Antibody Fv design against the copper chaperone CopZ

Target, CopZ from Sphingobacteriaceae: MVAVFKTNAEFRRDAMKIIQLLSGAYQGFTVSIDQEDEDRILRVEGDFFDVEDIINLLRYYGFNCVYFPCDW

Starting Fv, with VH and VL each numbered sequentially: VH: QVQLVQSGAEVKKPGASVKVSCKASGYTFTQNNMHWVRQAPGQGLEYMGWIDPENGKTNYAQKFQGRVTMTRDTSISTVYMEVRRLRSDDTAVYYCATYMVDFQVWGQGTLVTVSS VL: DIVMTQSPSSLSASVGDRVTITCRASQNDIKLLHWYQHEPGKAPKLLIYARRFLDGGVTSRFSGSGSGTDFTLTISTLQPEDFATYYCLQYSPRSETFGGGTKVDIK

Folding the sequences together gives this model.
């Protein structure tokens, strides 16, 4: 399963913290943020997961994200 | 600077309700979830739940399902937490809190005393 | 809700001691684990977030570790300001739950 989010990660330390949190919460998942992209896209790939759970986890730490549904 | 200011102490009778306010300043109010935690005298910390002030979505700990309601008023950057059907064991200091990226901010606490 | 069992519930220690506090989760599906320090009359203070990361401004004498259901907070060299009650908090999509607390007293 792959999910893509636009984040409010403004600085490199924000992106690092998001990756640390999600990699800790979803062990074995691939988590990345493109800091050079204007949208600061977060990509999460792994087994089945609930998109809302990721949104809620990030808001717990003061990060906002918007889910981009797959175009398939 | 980020600040959370709570309403003052309250004394209630068993069976009544209490509504505690938490006013936020120094950040974009709708950007962060607001959390509620309480501590009864001589007891440990107890997590109550959170509200997303952007959309009003809530999550309550199982112990408080059906008795707690959290709401917000974005026009005054304020969250409300209401406990209904109060019991003497609801006597506690109630805290609101939010995460910022680099630190956590807590309100000053609101003592609610439930006595007959 | 997931129950977090802390041990010990209290301990006595001297300045300079290494202190170890544990939390055990009732289920193997928690996502994150945090550690808080709480002094009477003050709001709780976050020490460790997401199992092992120090919150901003927290001394490196504190460390967190663990996975699955077993988690540990370690104070490498206890200082006078560390006498407090410590709590774990688990985060999962279904619930957030504090442990029962560990009071650290001066010996």
């Amino acid at each position: 399963m792959v999910a893509v989010f636009k984040t409010n990660a403004e600085f490199r330390r924000d992106a690092m913290k998001i990756i640390q949190l999600l990699s800790g919460a979803y062990q074995g998942f691939t988590v990345s943020i493109d800091q050079e992209d204007e949208d600061r896209i977060l990509r999460v790939e792994g087994d089945f997961f609930d998109v809302e759970d990721i949104i809620n986890l990030l808001r717990y730490y003061g990060f906002n994200c918007v889910y981009f549904p797959c175009d398939w | 600077q980020v600040q959370l200011v709570q309403s003052g102490a309250e004394v209630k009778k068993p069976g009544a309700s209490v509504k505690v306010s938490c006013k936020a300043s120094g950040y974009t109010f709708t950007q962060n979830n607001m959390h509620w935690v309480r501590q009864a005298p001589g007891q440990g910390l107890e997590y109550m739940g959170w509200i997303d002030p952007e959309n009003g979505k809530t999550n309550y700990a199982q112990k408080f399902q059906g008795r707690v309601t959290m709401t917000r008023d974005t026009s005054i950057s304020t969250v409300y937490m209401e406990v209904r059907r109060l019991r003497s064991d609801d006597t506690a200091v109630y805290y609101c809190a939010t995460y910022m990226v680099d630190f956590q901010v807590w309100g000053q606490g609101t003592l609610v005393t439930v006595s007959s | 809700d997931i129950v977090m069992t802390q041990s010990p519930s209290s301990l006595s220690a001297s300045v300079g001691d290494r202190v170890t506090i544990t939390c055990r989760a009732s289920q193997n599906d928690i996502k994150l684990l945090h550690w808080y320090q709480h002094e009477p009359g003050k709001a709780p203070k976050l020490l460790i977030y997401a199992r092992r990361f120090l919150d901003g401004g927290v001394t490196s004498r504190f460390s967190g570790s663990g996975s699955g259901t077993d988690f540990t907070l370690t104070i490498s060299t206890l200082q006078p300001e560390d006498f407090a009650t410590y709590y774990c908090l688990q985060y999962s999509p279904r619930s957030e739950t504090f442990g029962g607390g560990t009071k650290v007293d001066i010996k």

All structures and binding effects described here come from computation, not from measurement.

Mutant 1. The mutant with VH N33E/D52Y/E54D and VL H34V has a far lower predicted affinity than the parent sequence, here the starting Fv. In the parent, VH N33 hydrogen-bonds to target R59, VH D52 and E54 form salt bridges with that arginine, and VL H34 lies against target Y60 and Y61, hydrogen-bonding to the latter. The mutant cannot be placed reliably on the target. Disturbing both the arginine site and the tyrosine site may be too much, but no single replacement can be blamed.

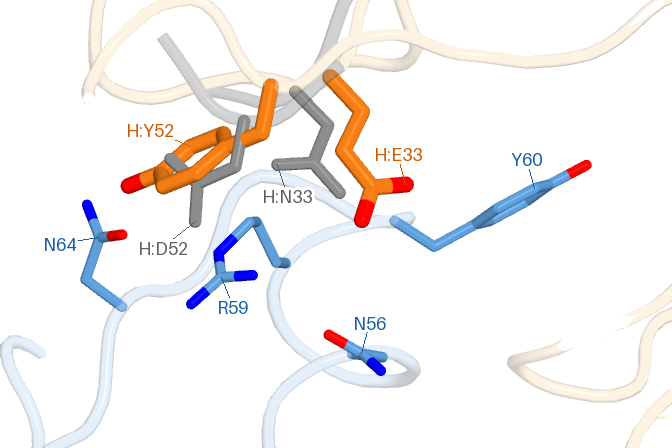
VH N33E/D52Y near target N56, R59, Y60 and N64, with old side chains in gray, new ones in orange and target residues in blue. Dashes in these pictures mark polar contacts in a single prediction; the text counts only contacts that most of the models share.

Mutant 2. The sequence containing VL L32F is predicted to bind much more loosely than the parent sequence. The leucine, in CDR-L1, nestles against a hydrophobic patch formed by target A25, L57 and Y61. With phenylalanine, no dependable binding mode emerges. The replacement keeps the side chain nonpolar, so the likely problem is shape: a broad, rigid ring may fit poorly where a branched aliphatic group sits well.

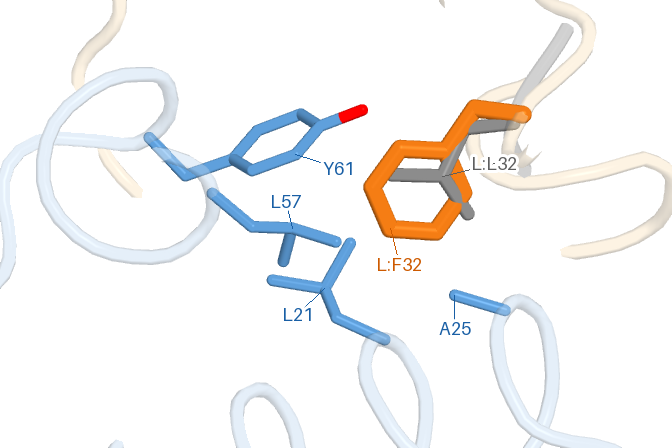
VL L32F beside target L21, A25, L57 and Y61.

Mutant 3. VH N33E against the parent sequence: the predicted advantage in binding goes to the parent. An acid might seem a natural partner for target R59, which the asparagine touches and hydrogen-bonds to. Instead, the Fv is modelled in a different orientation, with the glutamate forming a salt bridge to target R13. VH D52 and E54 already serve R59 in the parent, so another negative charge nearby may be unwelcome.

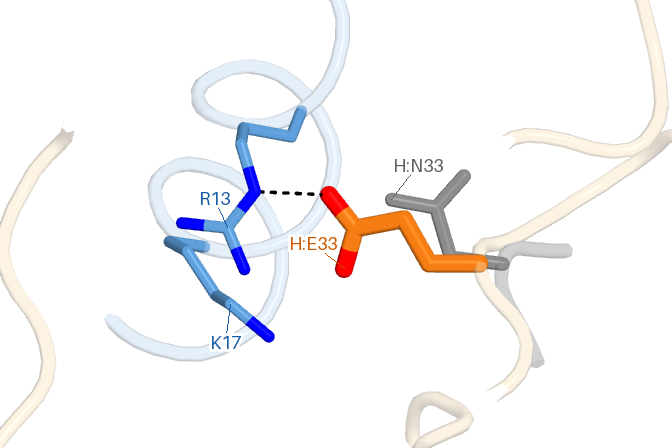
VH N33E with target R13 and K17, the earlier binder superposed on the mutant's pose.

Mutant 4. The VH Y99Q mutant is computed to be about as good a binder as the parent sequence, which is retained. The CDR-H3 tyrosine rests on target Y60 and Y61, whereas glutamine touches only Y61. The ring's contact with Y60 therefore seems dispensable in this background.

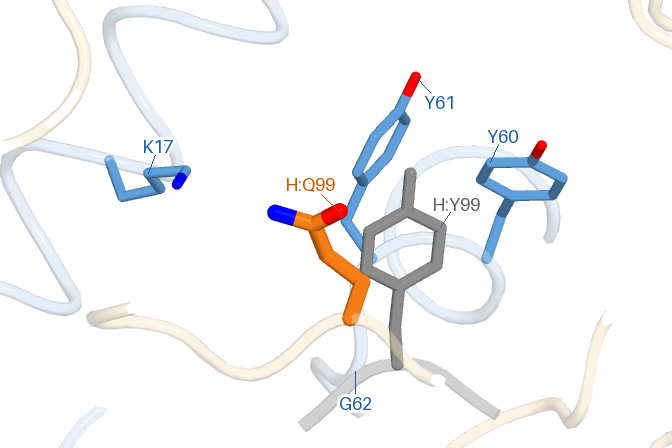
VH Y99Q among target K17, Y60, Y61 and G62.

Mutant 5. With VH N33L, the modelled association with the target improves, and this mutant becomes the parent sequence. Leucine gives up the hydrogen bond to target R59 but still lies along that residue and now reaches target Y60 too. An arginine's aliphatic stem and a tyrosine ring both offer nonpolar surface, and covering them is probably worth more than the lost bond. Elsewhere, VH D102 settles against target R13, though it also comes close to the like charge of target D14.

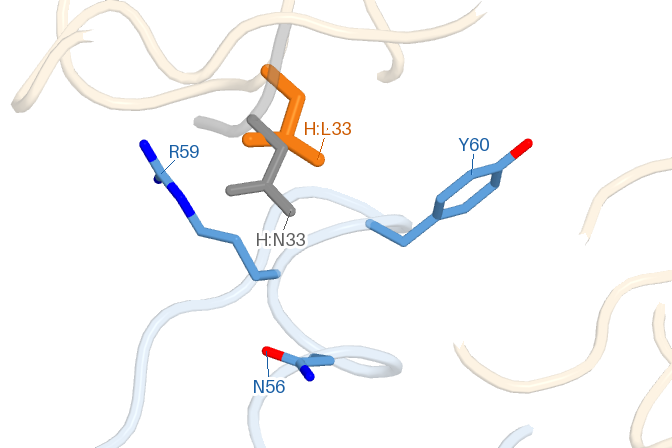
VH N33L beside target N56, R59 and Y60.

Mutant 6. The mutant with VH N32R/L33E and VL A50L/R94K has a lower predicted affinity than the parent sequence. VH R32 adds a hydrogen bond to the backbone of target Y61 and rests on target G62, while VL L50 turns a glancing contact with target Q20 and L21 into a firm one. VL position 94 stays off the target. However, VH E33 keeps only the contact with target Y60, and the backbone hydrogen bonds from VH Q31 to target N64 and from VH V101 to target K17 disappear. The glutamate is a plausible culprit given mutant 3, although it is not isolated here.

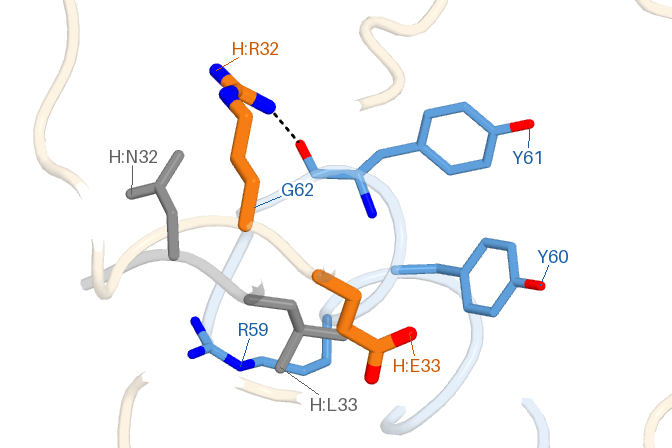
VH N32R/L33E near target R59, Y60, Y61 and G62.

Mutant 7. The sequence containing VH Q31S/L33G and VL K31N/D55G is expected to bind more loosely than the parent sequence. Glycine at VH 33 leaves target Y60 and only grazes R59. VH S31 keeps the backbone hydrogen bond to target R59 but not to N64, and VL N31 touches target A25 but no longer Y26. VL position 55 makes no lasting contact either way. New interactions, including a salt bridge from VH D102 to target K17, apparently fail to repay the surface lost with the smaller side chains.

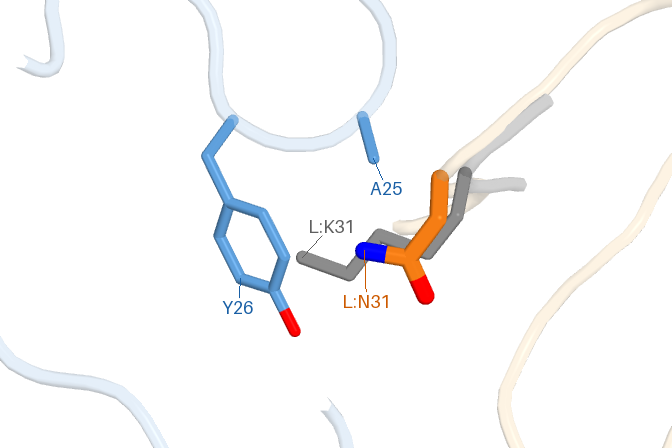
VL K31N beside target A25 and Y26.

Mutant 8. VH L33K with VL L32N/F53G/Y91R against the parent sequence: a large predicted advantage to the parent. No trustworthy complex is obtained. In the parent, VL L32 covers target L21, G24, A25, L57 and Y61, VL Y91 covers target L57 and Y60, and VL F53 leans on target Q20. Exchanging these side chains for polar ones or glycine presumably strips much of the nonpolar interface, while lysine at VH 33 would bring a positive charge toward target R59.

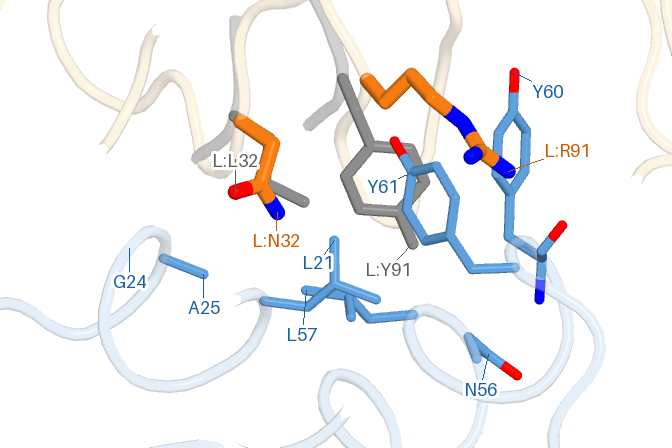
VL L32N/Y91R superposed on the parent's pose, with target L21, A25, L57, Y60 and Y61.

Mutant 9. The mutant carrying VH T30S/D52G and VL K31N/Y91S is predicted to be a much worse binder than the parent sequence, and its position on the target is uncertain. VH T30 bonds to target R59 through its backbone, which serine could also do, and VL K31N shortens a side chain lying on target A25 and Y26. The likelier costs are the VH D52 salt bridge to target R59 and the VL Y91 ring over target L57 and Y60.

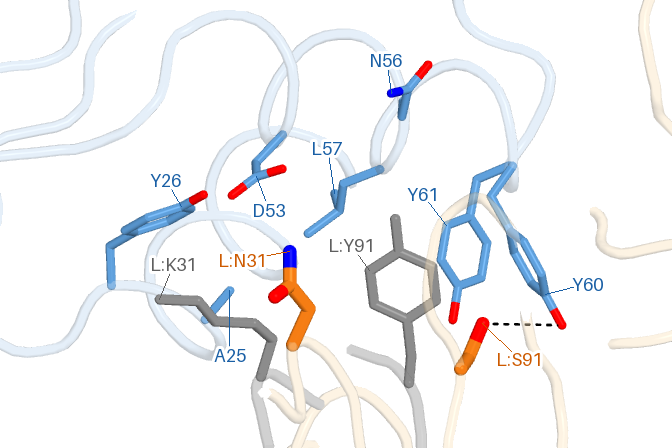
VL K31N/Y91S near target A25, Y26, L57 and Y60.

Mutant 10. With VH L33R/Y99F and VL L32F/Y91A, the computed association deteriorates sharply relative to the parent sequence. VH R33 sits against target R59, positive charge beside positive charge, and leaves target Y60. VL A91 no longer reaches target L57. VL F32 keeps most of the leucine's partners, but this replacement is already unfavorable alone. VH F99 preserves the contacts with target Y60 and Y61, making it the least suspect.

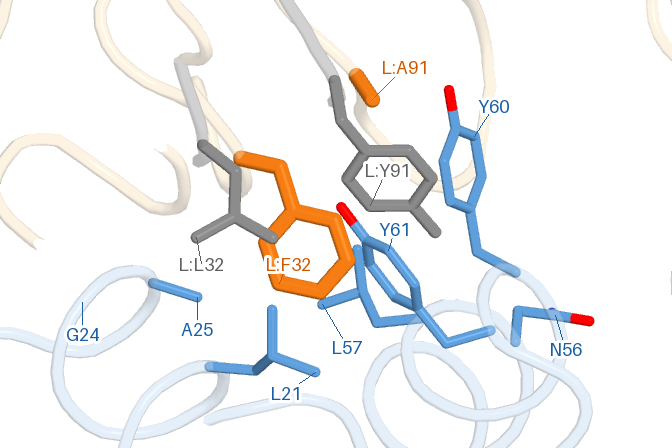
VL L32F/Y91A among target L21, A25, L57, Y60 and Y61.

Mutant 11. The mutant with VH D52Q and VL L32I/Y49D/P93R has a lower modelled affinity than the parent sequence. VH Q52 still touches target R59 but cannot form the salt bridge, and the backbone hydrogen bonds from VH T30 and Q31 to that arginine also go. VL I32 loses target G24 and A25. The framework replacement VL Y49D gives up contact with target K17 and a hydrogen bond to Q20. New salt bridges, from VL R93 to target D53 and from VH D102 to target K17, do not appear to compensate.

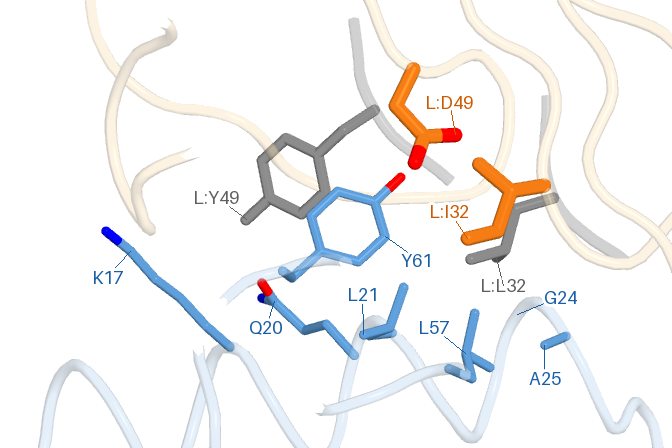
VL L32I/Y49D near target K17, Q20, L21, A25, L57 and Y61.

Mutant 12. The sequence containing VH V101P and VL F53Y/R94M/S95T is predicted to bind more tightly, and it becomes the parent sequence with all four replacements. VH P101 keeps the backbone hydrogen bond to target K17 and the contact with F63, drops the contact with D14, and may stiffen CDR-H3. VL Y53 rests on target Q20 as phenylalanine does. In CDR-L3, VL M94 reaches target N56 where arginine has no stable partner, VL T95 brushes target Y60, and the unchanged VL E96 gains a hydrogen bond to that tyrosine. Fuller engagement of this loop could explain the gain, but the contributions cannot be separated.

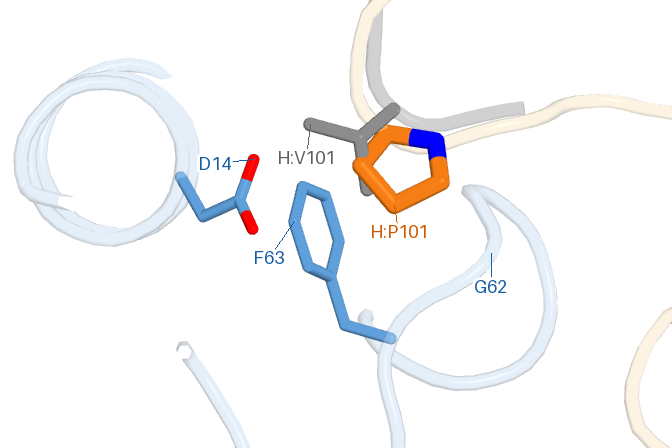
VH V101P near target D14, G62 and F63.

Mutant 13. VH N32G/D52N with VL L32K/P93R against the parent sequence: predicted binding favors the parent by a wide margin. VL K32 hydrogen-bonds to target Y60 but abandons L21, G24 and A25, bringing a charge to a largely nonpolar site. VH N52 reduces the salt bridge with target R59 to a hydrogen bond. VL R93 only skims target D53, on which the proline rests. VH G32 gains backbone hydrogen bonds to target R59 and N64, which seem insufficient to offset these losses.

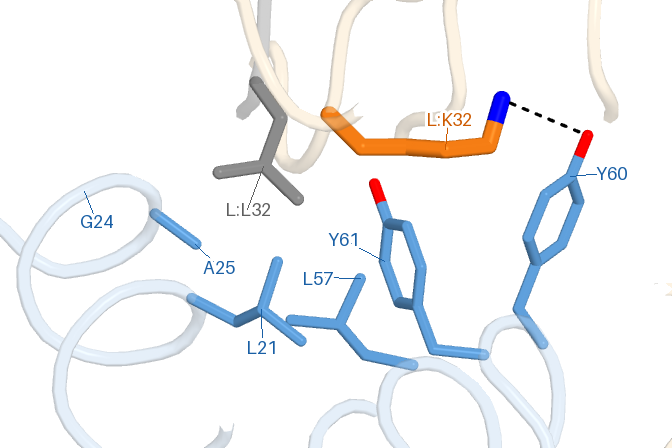
VL L32K among target L21, G24, A25, L57, Y60 and Y61.

Mutant 14. The mutant carrying VH T30I/Y99D and VL L32I/Y53L is expected to be a far worse binder than the parent sequence. VH I30 keeps the backbone hydrogen bond to target R59, and VL I32 loses only target G24. Target Q20 loses both its contact with VL 53 and its hydrogen bond from VL Y49. VH D99 touches target Y61 but not Y60, just as the tolerated glutamine does, so any harm there may come from its charge. The contacts alone do not fully account for so large a drop.

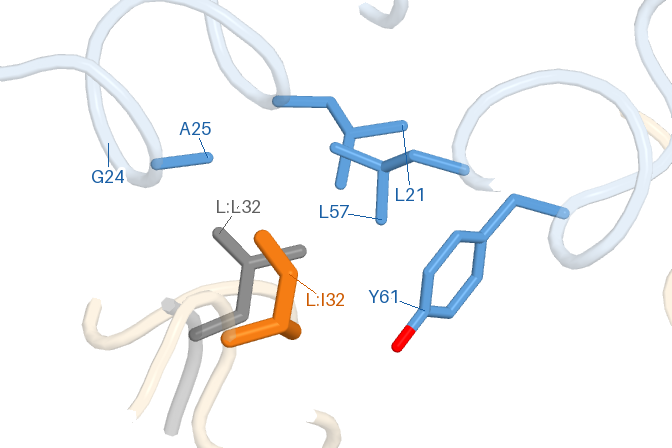
VL L32I beside target L21, G24, A25, L57 and Y61.

Mutant 15. With VH N32H/F103R and VL R51T/P93N, the predicted association improves on the parent sequence, and all four replacements are kept. VH H32 lies on target G62, which asparagine hardly reaches; a glycine leaves backbone exposed for a flat ring to cover. The other new side chains have no steady target contact, so VL 93 gives up target D53 and VL 51 its faint contact with target G24 and Q27. VH D102 also no longer sits close to target D14. The added packing and relieved repulsion may both help, but neither is tested alone.

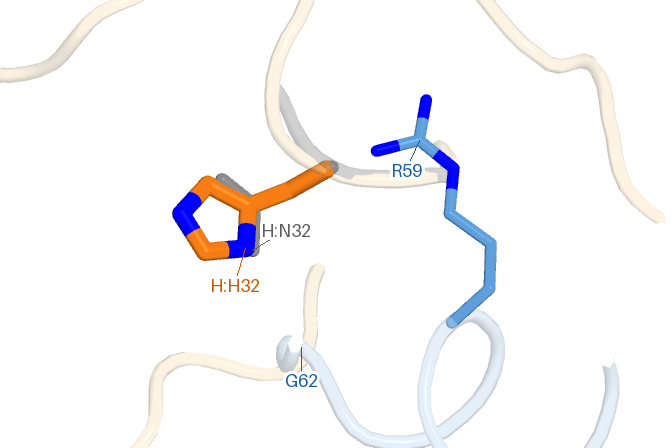
VH N32H beside target R59 and G62.

Mutant 15 is the best design overall, with a confidently modelled interface and far better predicted binding than the starting Fv. It carries VH N32H/N33L/V101P/F103R and VL R51T/F53Y/P93N/R94M/S95T.

Final sequence: VH: QVQLVQSGAEVKKPGASVKVSCKASGYTFTQHLMHWVRQAPGQGLEYMGWIDPENGKTNYAQKFQGRVTMTRDTSISTVYMEVRRLRSDDTAVYYCATYMPDRQVWGQGTLVTVSS VL: DIVMTQSPSSLSASVGDRVTITCRASQNDIKLLHWYQHEPGKAPKLLIYATRYLDGGVTSRFSGSGSGTDFTLTISTLQPEDFATYYCLQYSNMTETFGGGTKVDIK

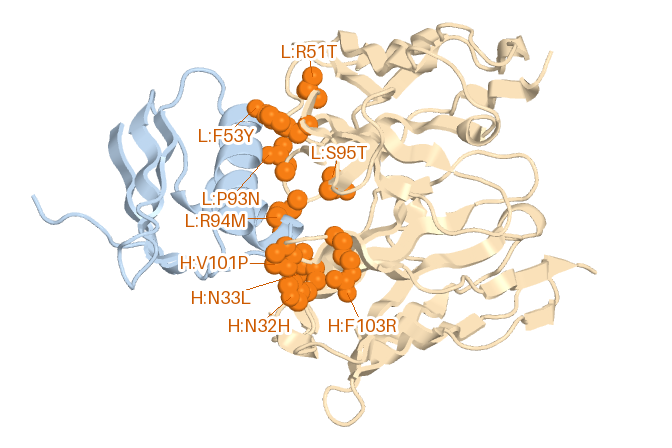
The final complex, with the target in pale blue, the Fv in pale orange and side chains that differ from the start as orange spheres.

The predictions favor an interface centered on target R59, Y60 and Y61 and the adjoining patch of L21, A25 and L57. Target R59 is best served by acids at VH 52 and 54, backbone hydrogen bonds from VH 30 and 31, and leucine at VH 33, the only replacement shown to help by itself. The nonpolar patch favors leucine at VL 32, since every mutant altering it fares worse, and tyrosine at VL 91, although that position is only changed in combination. The target tyrosines are enclosed by aromatic side chains, including VH H35, VH W50 and VL H34, with hydrogen bonds from VH Y47, VL H34 and VL E96. VH 99 accepts either tyrosine or neutral glutamine.

Around the edge, the predictions support aromatic residues at VL 49 and 53 for target Q20, methionine at VL 94 for target N56 and Y60, histidine at VH 32 for target G62, and proline at VH 101 for target F63, though none is isolated. They argue against a charge of either sign or glycine at VH 33, against aromatic or polar residues at VL 32, and against removing the acid at VH 52 or the ring at VL 91. In these models, new salt bridges at the margin do not rescue a design that gives up its central contacts.